# Designing a minibinder against alkyl hydroperoxide reductase E

A phenylalanine on a loop of alkyl hydroperoxide reductase E, a target from Cyanobacteriota, offers its ring to a 68-residue minibinder. Every structure and binding outcome here is predicted by computer, not measured.

Target: MAIEVGRPAPDFTLDGSQGPVTLSQYRGKNNVLLAFYPGDFTPVCTKELTCFVEDWSKFQGKDTVILGISSGSVDSKSKFAQSLGAQFPLLSDGEKRVAGLYDVSGFLGVARAYFIVDKQGVLRYKHVEALPFFKREDEELLGVLAEL

Starting binder: SPPISDDMPPDEYEREVRRQAAEYMRDRFRAYREYGDDPASDPEFRRKYREMGRAVDRVIEEHRRRHQ

In silico complex, binder last:
Amino acid sequence: MAIEVGRPAPDFTLDGSQGPVTLSQYRGKNNVLLAFYPGDFTPVCTKELTCFVEDWSKFQGKDTVILGISSGSVDSKSKFAQSLGAQFPLLSDGEKRVAGLYDVSGFLGVARAYFIVDKQGVLRYKHVEALPFFKREDEELLGVLAEL
Amino acid sequence: SPPISDDMPPDEYEREVRRQAAEYMRDRFRAYREYGDDPASDPEFRRKYREMGRAVDRVIEEHRRRHQ
């Protein structure tokens, strides 16, 4: 099945910087921003996630949790989250199973991509970057969340 | 590098996308060589380089279409 706006977001469980996370645990409680990123400690990924850290209170104000997802070990996720001061989980998708489930493969591996899942578990926003140095600004994502 | 925005004029968008793509591929080439391999002779590296070029052309063309 294609990953499509208006359909249920595929569920998953991944370990990460704050222990295991299952997407469906947020149903009835929070919107979820899924942020797939190519790799820890790289310049664009660091800038992207730093912006999320800076805007954390704005995301919380929209009942939204952020889940950062990339390959690499749980230890790498813990170290990266600590270096950023992130209050949100970074999740380890080492076998790229969840990246495959969300169809976010690119010619250089996992593409940078953004999905917003509402409190009912329904996908409301999807964007996959065509180039590894592209990223979305927080304002666009917060704007989508404001309409939920 | 400055952020590339969807509202950038088409000629500026093309210049900046091509500049950042070249910078990205130069960094990948340099990193590849530091581990003792010759990227110019590696078919996988050459394939990724060509695919980067196609993706660059595609995003530039799409941006121009959106700004007609």

That ring is the target's Phe133, initially met by binder Ile4, Gln20, Ala21 and Tyr24. The binder's second helix lies against target Phe107, Leu108, Leu131, Pro132 and Phe134. Each mutant carries replacements in the binder and is built on, and compared with, the running best, which begins as the starting sequence.

## Mutant 1

Problem: How do R28F, Y32D, A40W and F45W affect recognition of the target?

Solution: Predicted recognition improves, and this becomes the running best. Arg28 had no lasting contact, whereas Phe28 rests against target Leu108, a natural partner for a nonpolar ring. The other replaced positions make no steady contact before or after. Phe28 is the visible gain, but the credit cannot be divided.

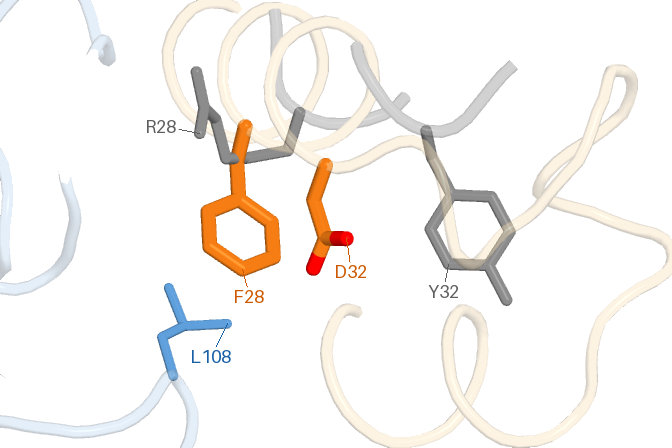
R28F and Y32D with target Leu108, the old binder overlaid on the new pose, showing old side chains gray, new ones orange and target residues blue. Each close-up shows one of several predicted models, with close polar atoms joined by dashes; the description keeps to bonds found in a majority of the models.

## Mutant 2

Problem: Are Y24D and F28L likely to hurt the interaction?

Solution: Yes, the prediction worsens, and both are discarded. Tyr24 spanned target Leu108, Pro132 and Phe133; the short, charged aspartate reaches only Phe133. Leu28 merely grazes Leu108. Losing ring surface over this greasy patch probably explains the decline.

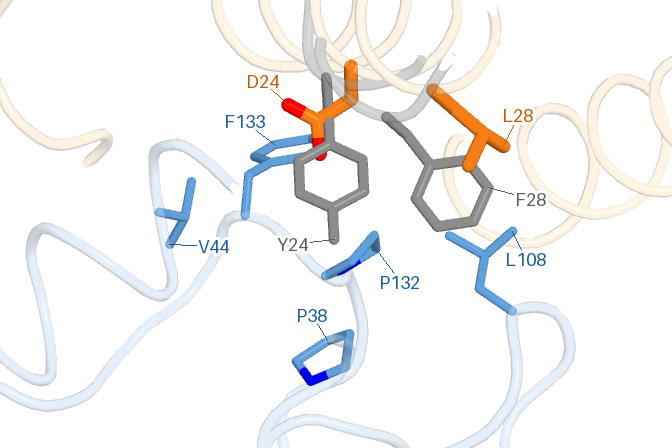
Y24D and F28L with target Leu108, Pro132 and Phe133.

## Mutant 3

Problem: Is the P43E, I60V mutant a tighter or a looser binder?

Solution: Tighter, by prediction, so it becomes the running best. Neither position, both in helix 2, touches the target steadily in either form. Elsewhere, Phe28 gains target Pro38 and Thr42, and Ala31 gains Thr42. The effect may be indirect, through a change in how the helices sit.

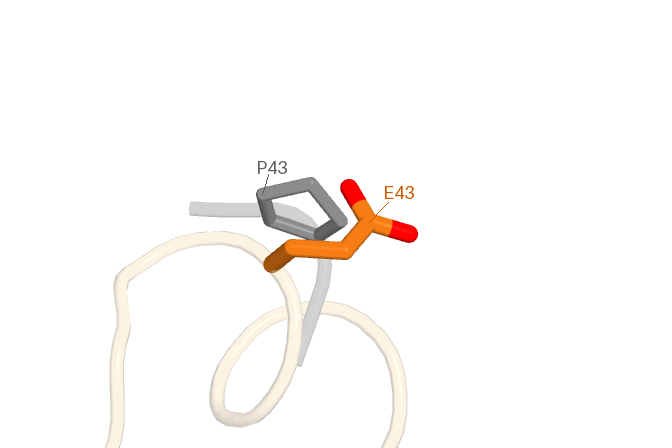
P43E, with no target residue close enough to draw.

## Mutant 4

Problem: Does the D27F, M52L mutant retain, exceed or fall short of the running best's binding?

Solution: Its predicted binding falls far short, and it is dropped. Phe27 meets target Pro43 just as Asp27 did. Leu52 keeps target Phe107 and Pro132 but loses methionine's contact with Phe133, while binder Trp45 leaves target Leu108. Branched leucine may lack the reach of a flexible methionine, though Phe27 could also be responsible.

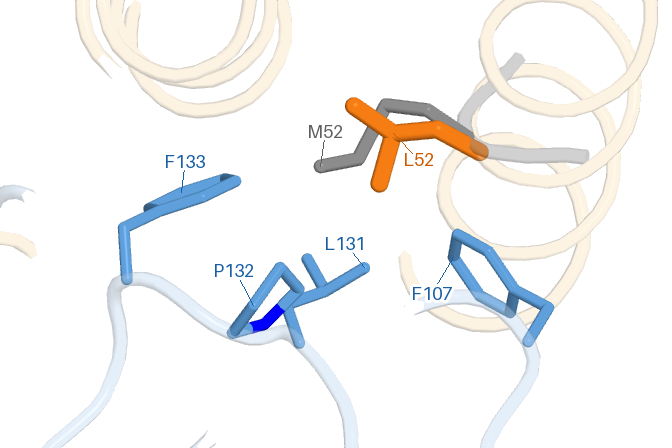
M52L with target Phe107, Leu131, Pro132 and Phe133.

## Mutant 5

Problem: Is F28L with A31R beneficial, detrimental or neutral?

Solution: Detrimental in the prediction, so neither stays. Leu28 holds target Thr42 and Leu108 but gives up Pro38 and Pro43. Arg31 adds contact with target Pro43 and a hydrogen bond to the Phe41 backbone. That apparently cannot offset the smaller side chain at 28 and the loosening elsewhere: binder Met25, Tyr35 and Asp37 lose links to target Leu108, Phe41 and the Ser73 backbone, respectively.

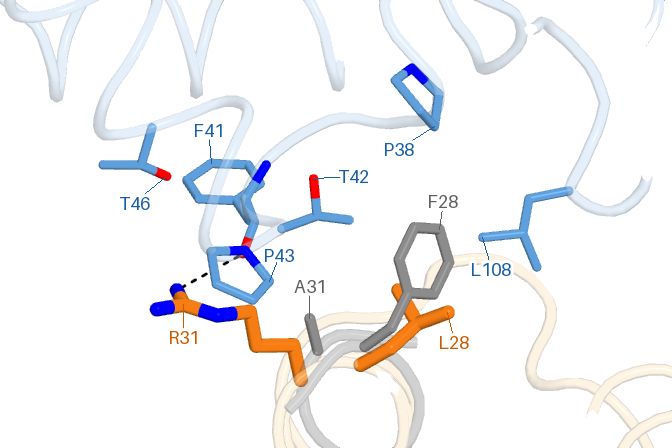
F28L and A31R with target Pro38, Phe41, Thr42, Pro43 and Leu108.

## Mutant 6

Problem: Briefly, what do A21W and M52F do to binding?

Solution: They greatly impair predicted binding and are rejected. Trp21 touches target Phe133, as alanine already did. Phe52 trades target Phe107 for Leu108 and Leu131, keeping Pro132 and Phe133. Contacts remain plentiful and do not explain the drop, although the bulky rings may disturb a close fit.

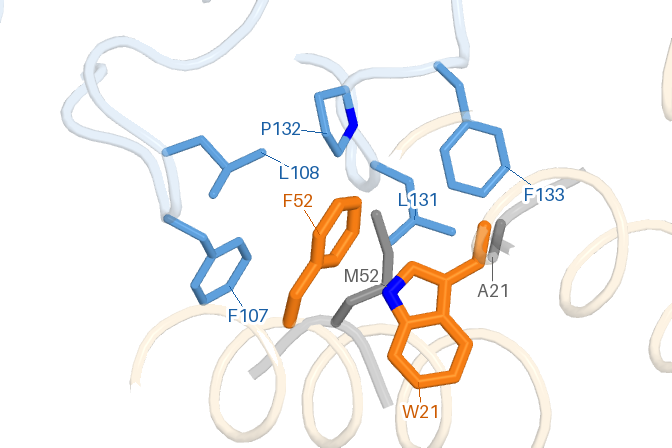
M52F and A21W with target Phe107, Leu108, Leu131, Pro132 and Phe133.

## Mutant 7

Problem: What happens to recognition with V17R, F28M, K48L and E51F?

Solution: Predicted recognition suffers badly, and the running best stands. The mutant cannot be placed reliably on the target, so its contacts are unknown. It removes the Phe28 ring and the Lys48 amine, which hydrogen-bonded to the backbone of target Phe107. It also alters Glu51, beside Phe107, and puts a charge where Val17 brushed target Leu131, Phe133 and Phe134. Any of these could matter.

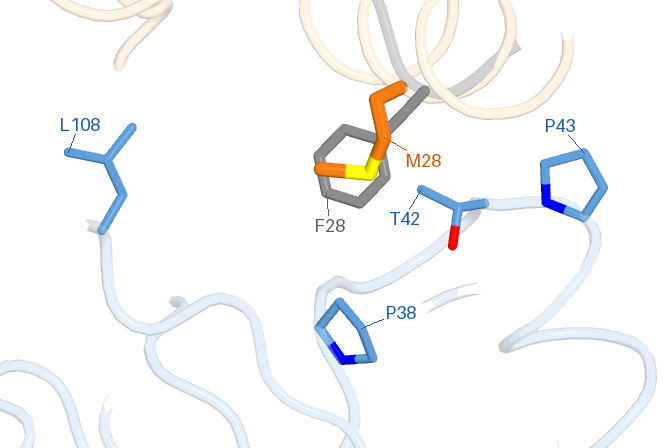
F28M with target Pro38, Thr42, Pro43 and Leu108.

## Mutant 8

Problem: Should we expect A21V and Y35R to harm the interaction?

Solution: Yes, the predicted harm is large, and both are set aside. Val21 still meets target Phe133; Arg35 keeps target Phe41 and adds a hydrogen bond to the Asp40 backbone. However, binder Trp45, Met52 and Val56 lose target Leu108, Phe133 and Leu131, respectively. Extra bulk at 21 may be lifting helix 2 away.

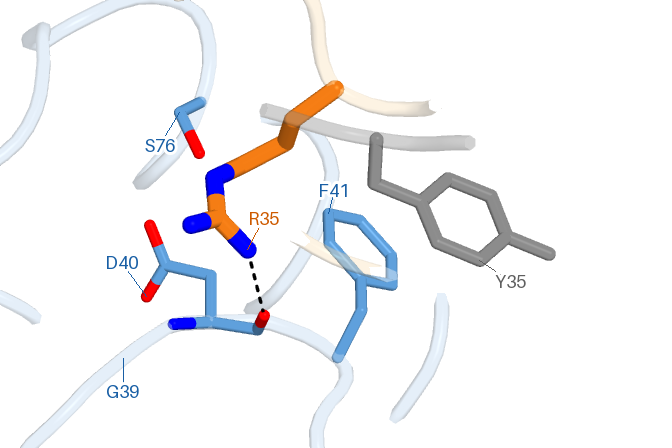
Y35R with target Gly39, Asp40, Phe41 and Ser76.

## Mutant 9

Problem: Do I4F, A21S, Y24F and Y35N tighten or loosen binding?

Solution: Neither; predicted affinity roughly matches the running best, which stays. Phe4 adds target Phe133 to its Phe134 contact, little Ser21 keeps Phe133, and Asn35 keeps Phe41. Phe24 preserves tyrosine's contacts except target Pro43, suggesting that the ring matters more than its hydroxyl.

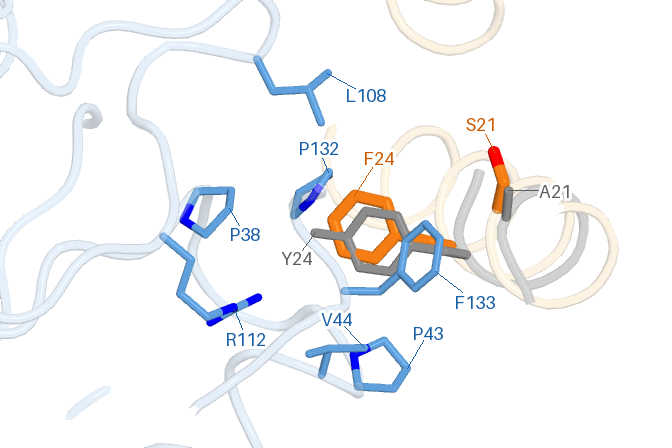
Y24F and A21S with target Pro43, Val44, Leu108, Pro132 and Phe133.

## Mutant 10

Problem: Does the F29R, R47Q mutant match, beat or trail the running best?

Solution: It beats it in predicted binding and takes its place. Position 29 in helix 1 and position 47 in helix 2 make no lasting target contact before or after, so the interface does not explain the gain. A polar residue at 29 might suit the binder's own surface better.

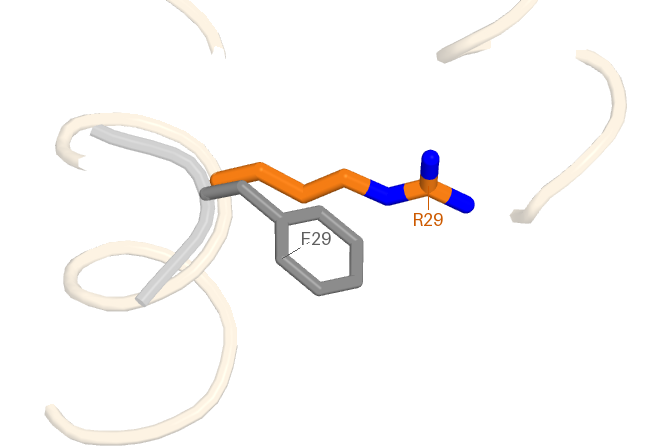
F29R, with no target residue near enough to show.

## Mutant 11

Problem: Which label fits D27N with Y35F: beneficial, detrimental or neutral?

Solution: Neutral, as modelled, and neither is adopted. Asn27 lies against target Pro43 and Phe35 against target Phe41, like their predecessors. Both preserve shape, so the charge at 27 and the hydroxyl at 35 seem dispensable.

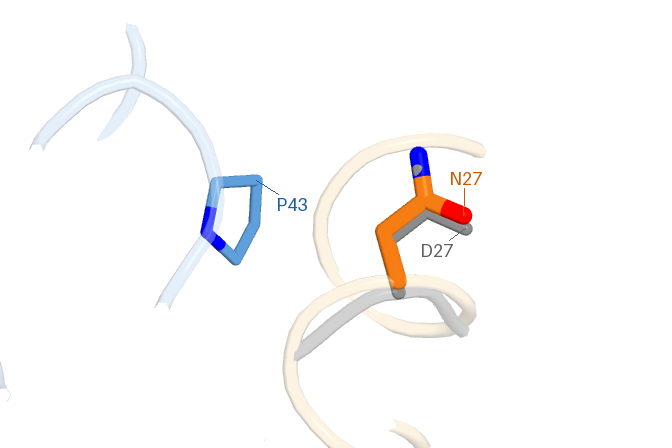
D27N with target Pro43.

## Mutant 12

Problem: In short, how do Y13F and Q20D affect binding?

Solution: They have essentially no predicted effect and are not kept. Phe13 loses only a faint touch on target Phe134. Asp20 still meets target Phe133, suggesting that this helix 1 position tolerates a shorter, charged side chain.

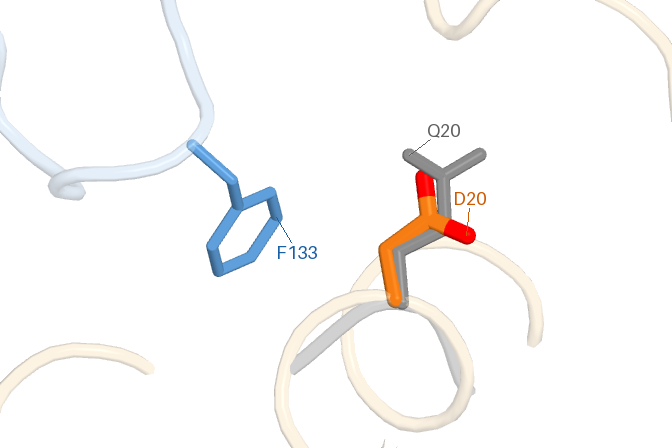
Q20D with target Phe133.

## Mutant 13

Problem: How well is the target recognised after I4T, A21M, F28A and K48R?

Solution: Far less well in the prediction, so the mutant is discarded. Ala28 only skims target Thr42, abandoning Pro38, Pro43 and Leu108, and binder Tyr24 loses target Pro43 and Val44. Arg48 stays on Leu108 without lysine's hydrogen bond to the Phe107 backbone. Thr4 has no steady contact, and Met21 adds bulk against target Phe133. The missing ring is a likely cause, though not an isolated one.

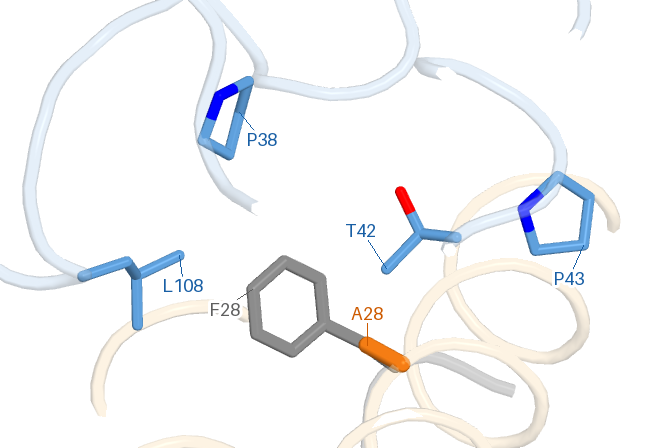
F28A with target Pro38, Thr42, Pro43 and Leu108.

## Mutant 14

Problem: Are Q20W, D27L, W40F and V56T likely to weaken the interaction?

Solution: Yes, predicted binding weakens sharply, and none is retained. Trp20, Leu27 and Thr56 keep their respective target partners, Phe133, Pro43 and Leu131, though threonine brings a polar group to a greasy spot. Phe40 no longer reaches target Leu108 as tryptophan did. Binder Tyr24 and Phe28 also lose Pro43, and Met52 loses Phe133, suggesting a poorer fit along both helices.

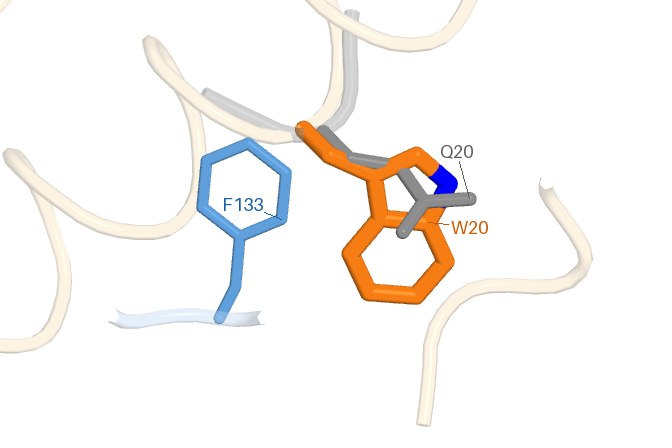
Q20W with target Phe133.

## Mutant 15

Problem: Is binding tighter or looser with A21I and Y24H?

Solution: Much looser, by prediction, so the running best holds. Ile21 reaches target Pro132 as well as Phe133, while binder Met52 loses Pro132, perhaps crowded out. His24, smaller and more polar than tyrosine, gives up target Pro43 and Leu108. Either replacement could spoil this nonpolar cluster.

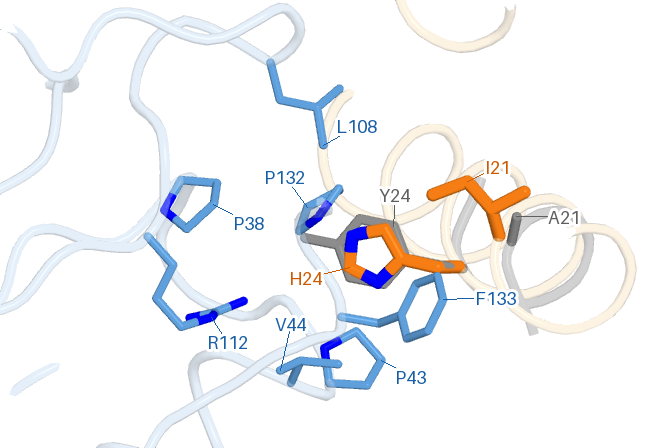
Y24H and A21I with target Pro43, Val44, Leu108, Pro132 and Phe133.

## Mutant 16

Problem: Does the Y13S, Q20M, F28I, D37Q mutant keep, surpass or fall below the running best's binding?

Solution: It falls far below in the prediction and is dropped. Ile28 loses target Pro38 and Pro43, and Gln37 forfeits aspartate's hydrogen bonds to the side chain and backbone of target Ser73. Met20 keeps target Phe133, while Ser13 makes no steady contact. The binder's N-terminus gains target Phe134 and Lys135, apparently poor compensation when binder Tyr24 and Trp45 also leave Leu108.

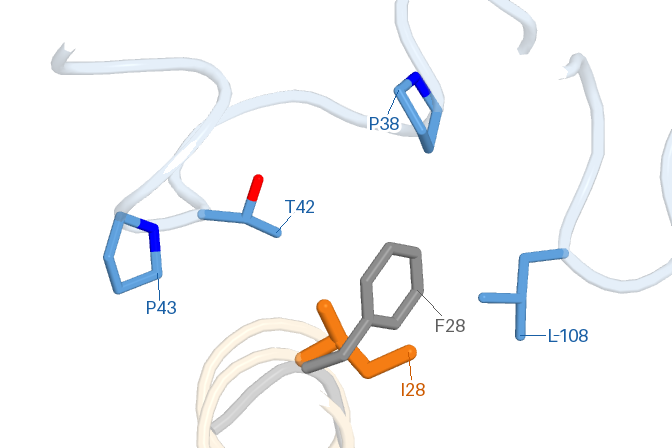
F28I with target Pro38, Thr42, Pro43 and Leu108.

## Mutant 17

Problem: Would you call A55F with V59A beneficial, detrimental or neutral?

Solution: Detrimental, as computed, and both are rejected. Phe55 makes fuller contact with target Phe107 than alanine did. But Ala59 loses target Phe134, and binder Val56 loses Leu131. The added ring seemingly cannot make up for thinner nonpolar cover further along helix 2.

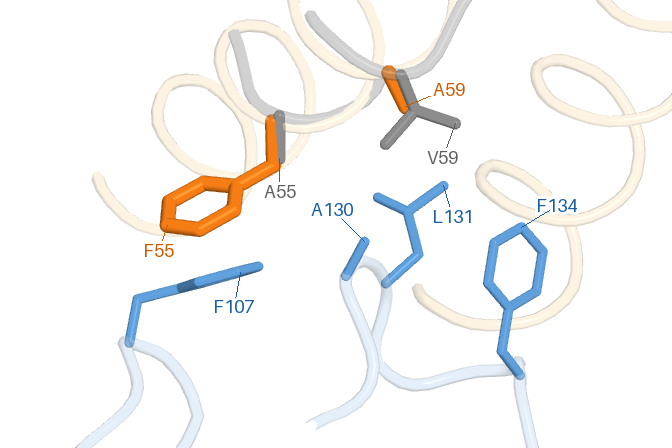
V59A and A55F with target Phe107, Leu131 and Phe134.

## Mutant 18

Problem: Briefly, what is the effect of A22D and Y24F on binding?

Solution: Little or none is predicted, and the running best is unchanged. Position 22 has no steady contact either way. Phe24 exchanges target Pro43 for Pro38 and keeps Val44, Leu108, Pro132 and Phe133. Despite small shifts around binder Phe28 and Ala31, the hydroxyl again looks optional.

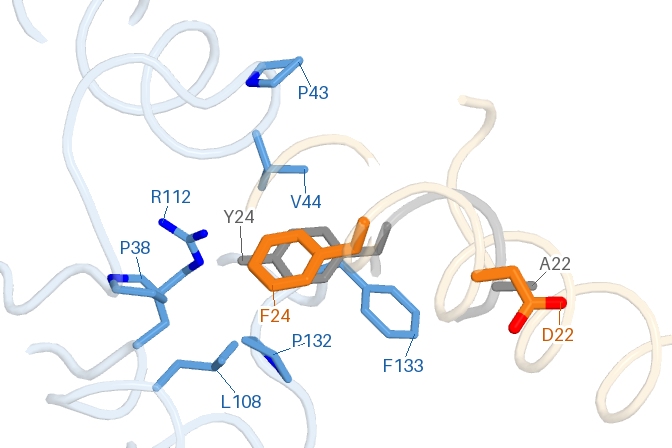
Y24F and A22D with target Pro38, Val44, Leu108, Pro132 and Phe133.

## What the target wants

The best design overall is mutant 10, combining R28F, F29R, Y32D, A40W, P43E, F45W, R47Q and I60V. Its predicted binding is far better than the start's, with a confidently modelled interface.

Final binder: SPPISDDMPPDEYEREVRRQAAEYMRDFRRADREYGDDPWSDEEWRQKYREMGRAVDRVVEEHRRRHQ

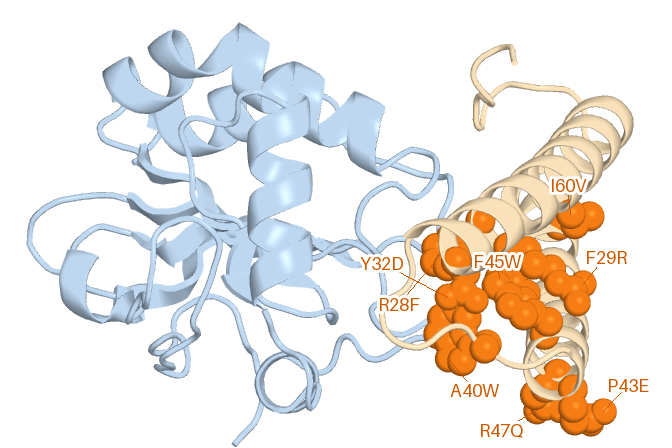
The final complex, target pale blue and binder pale orange, with side chains that differ from the start as orange spheres.

The predictions favor aromatic rings on helix 1, over the target's nonpolar loops: tyrosine or phenylalanine at 24, bridging Val44, Leu108, Pro132 and Phe133, and phenylalanine at 28, covering Pro38, Thr42, Pro43 and Leu108. Position 21, facing target Phe133, seems to need a small residue, alanine or serine.

Around this core, the favored design uses Trp40 and Trp45 against target Leu108, flexible Met52 against Phe107, Pro132 and Phe133, and Val56 and Val59 over the Leu131 and Phe134 patch. Binder Asp37 and Lys48 supply hydrogen bonds to target Ser73 and the Phe107 backbone. Binder positions 20 and 27 tolerate modest polar side chains.

Since replacements always came in groups, these preferences are inferences. They argue against shrinking the ring at 24 or making it more polar, removing the ring at 28, enlarging 21 beyond serine, putting leucine or phenylalanine at 52, or adding greasy bulk at 20 and 27.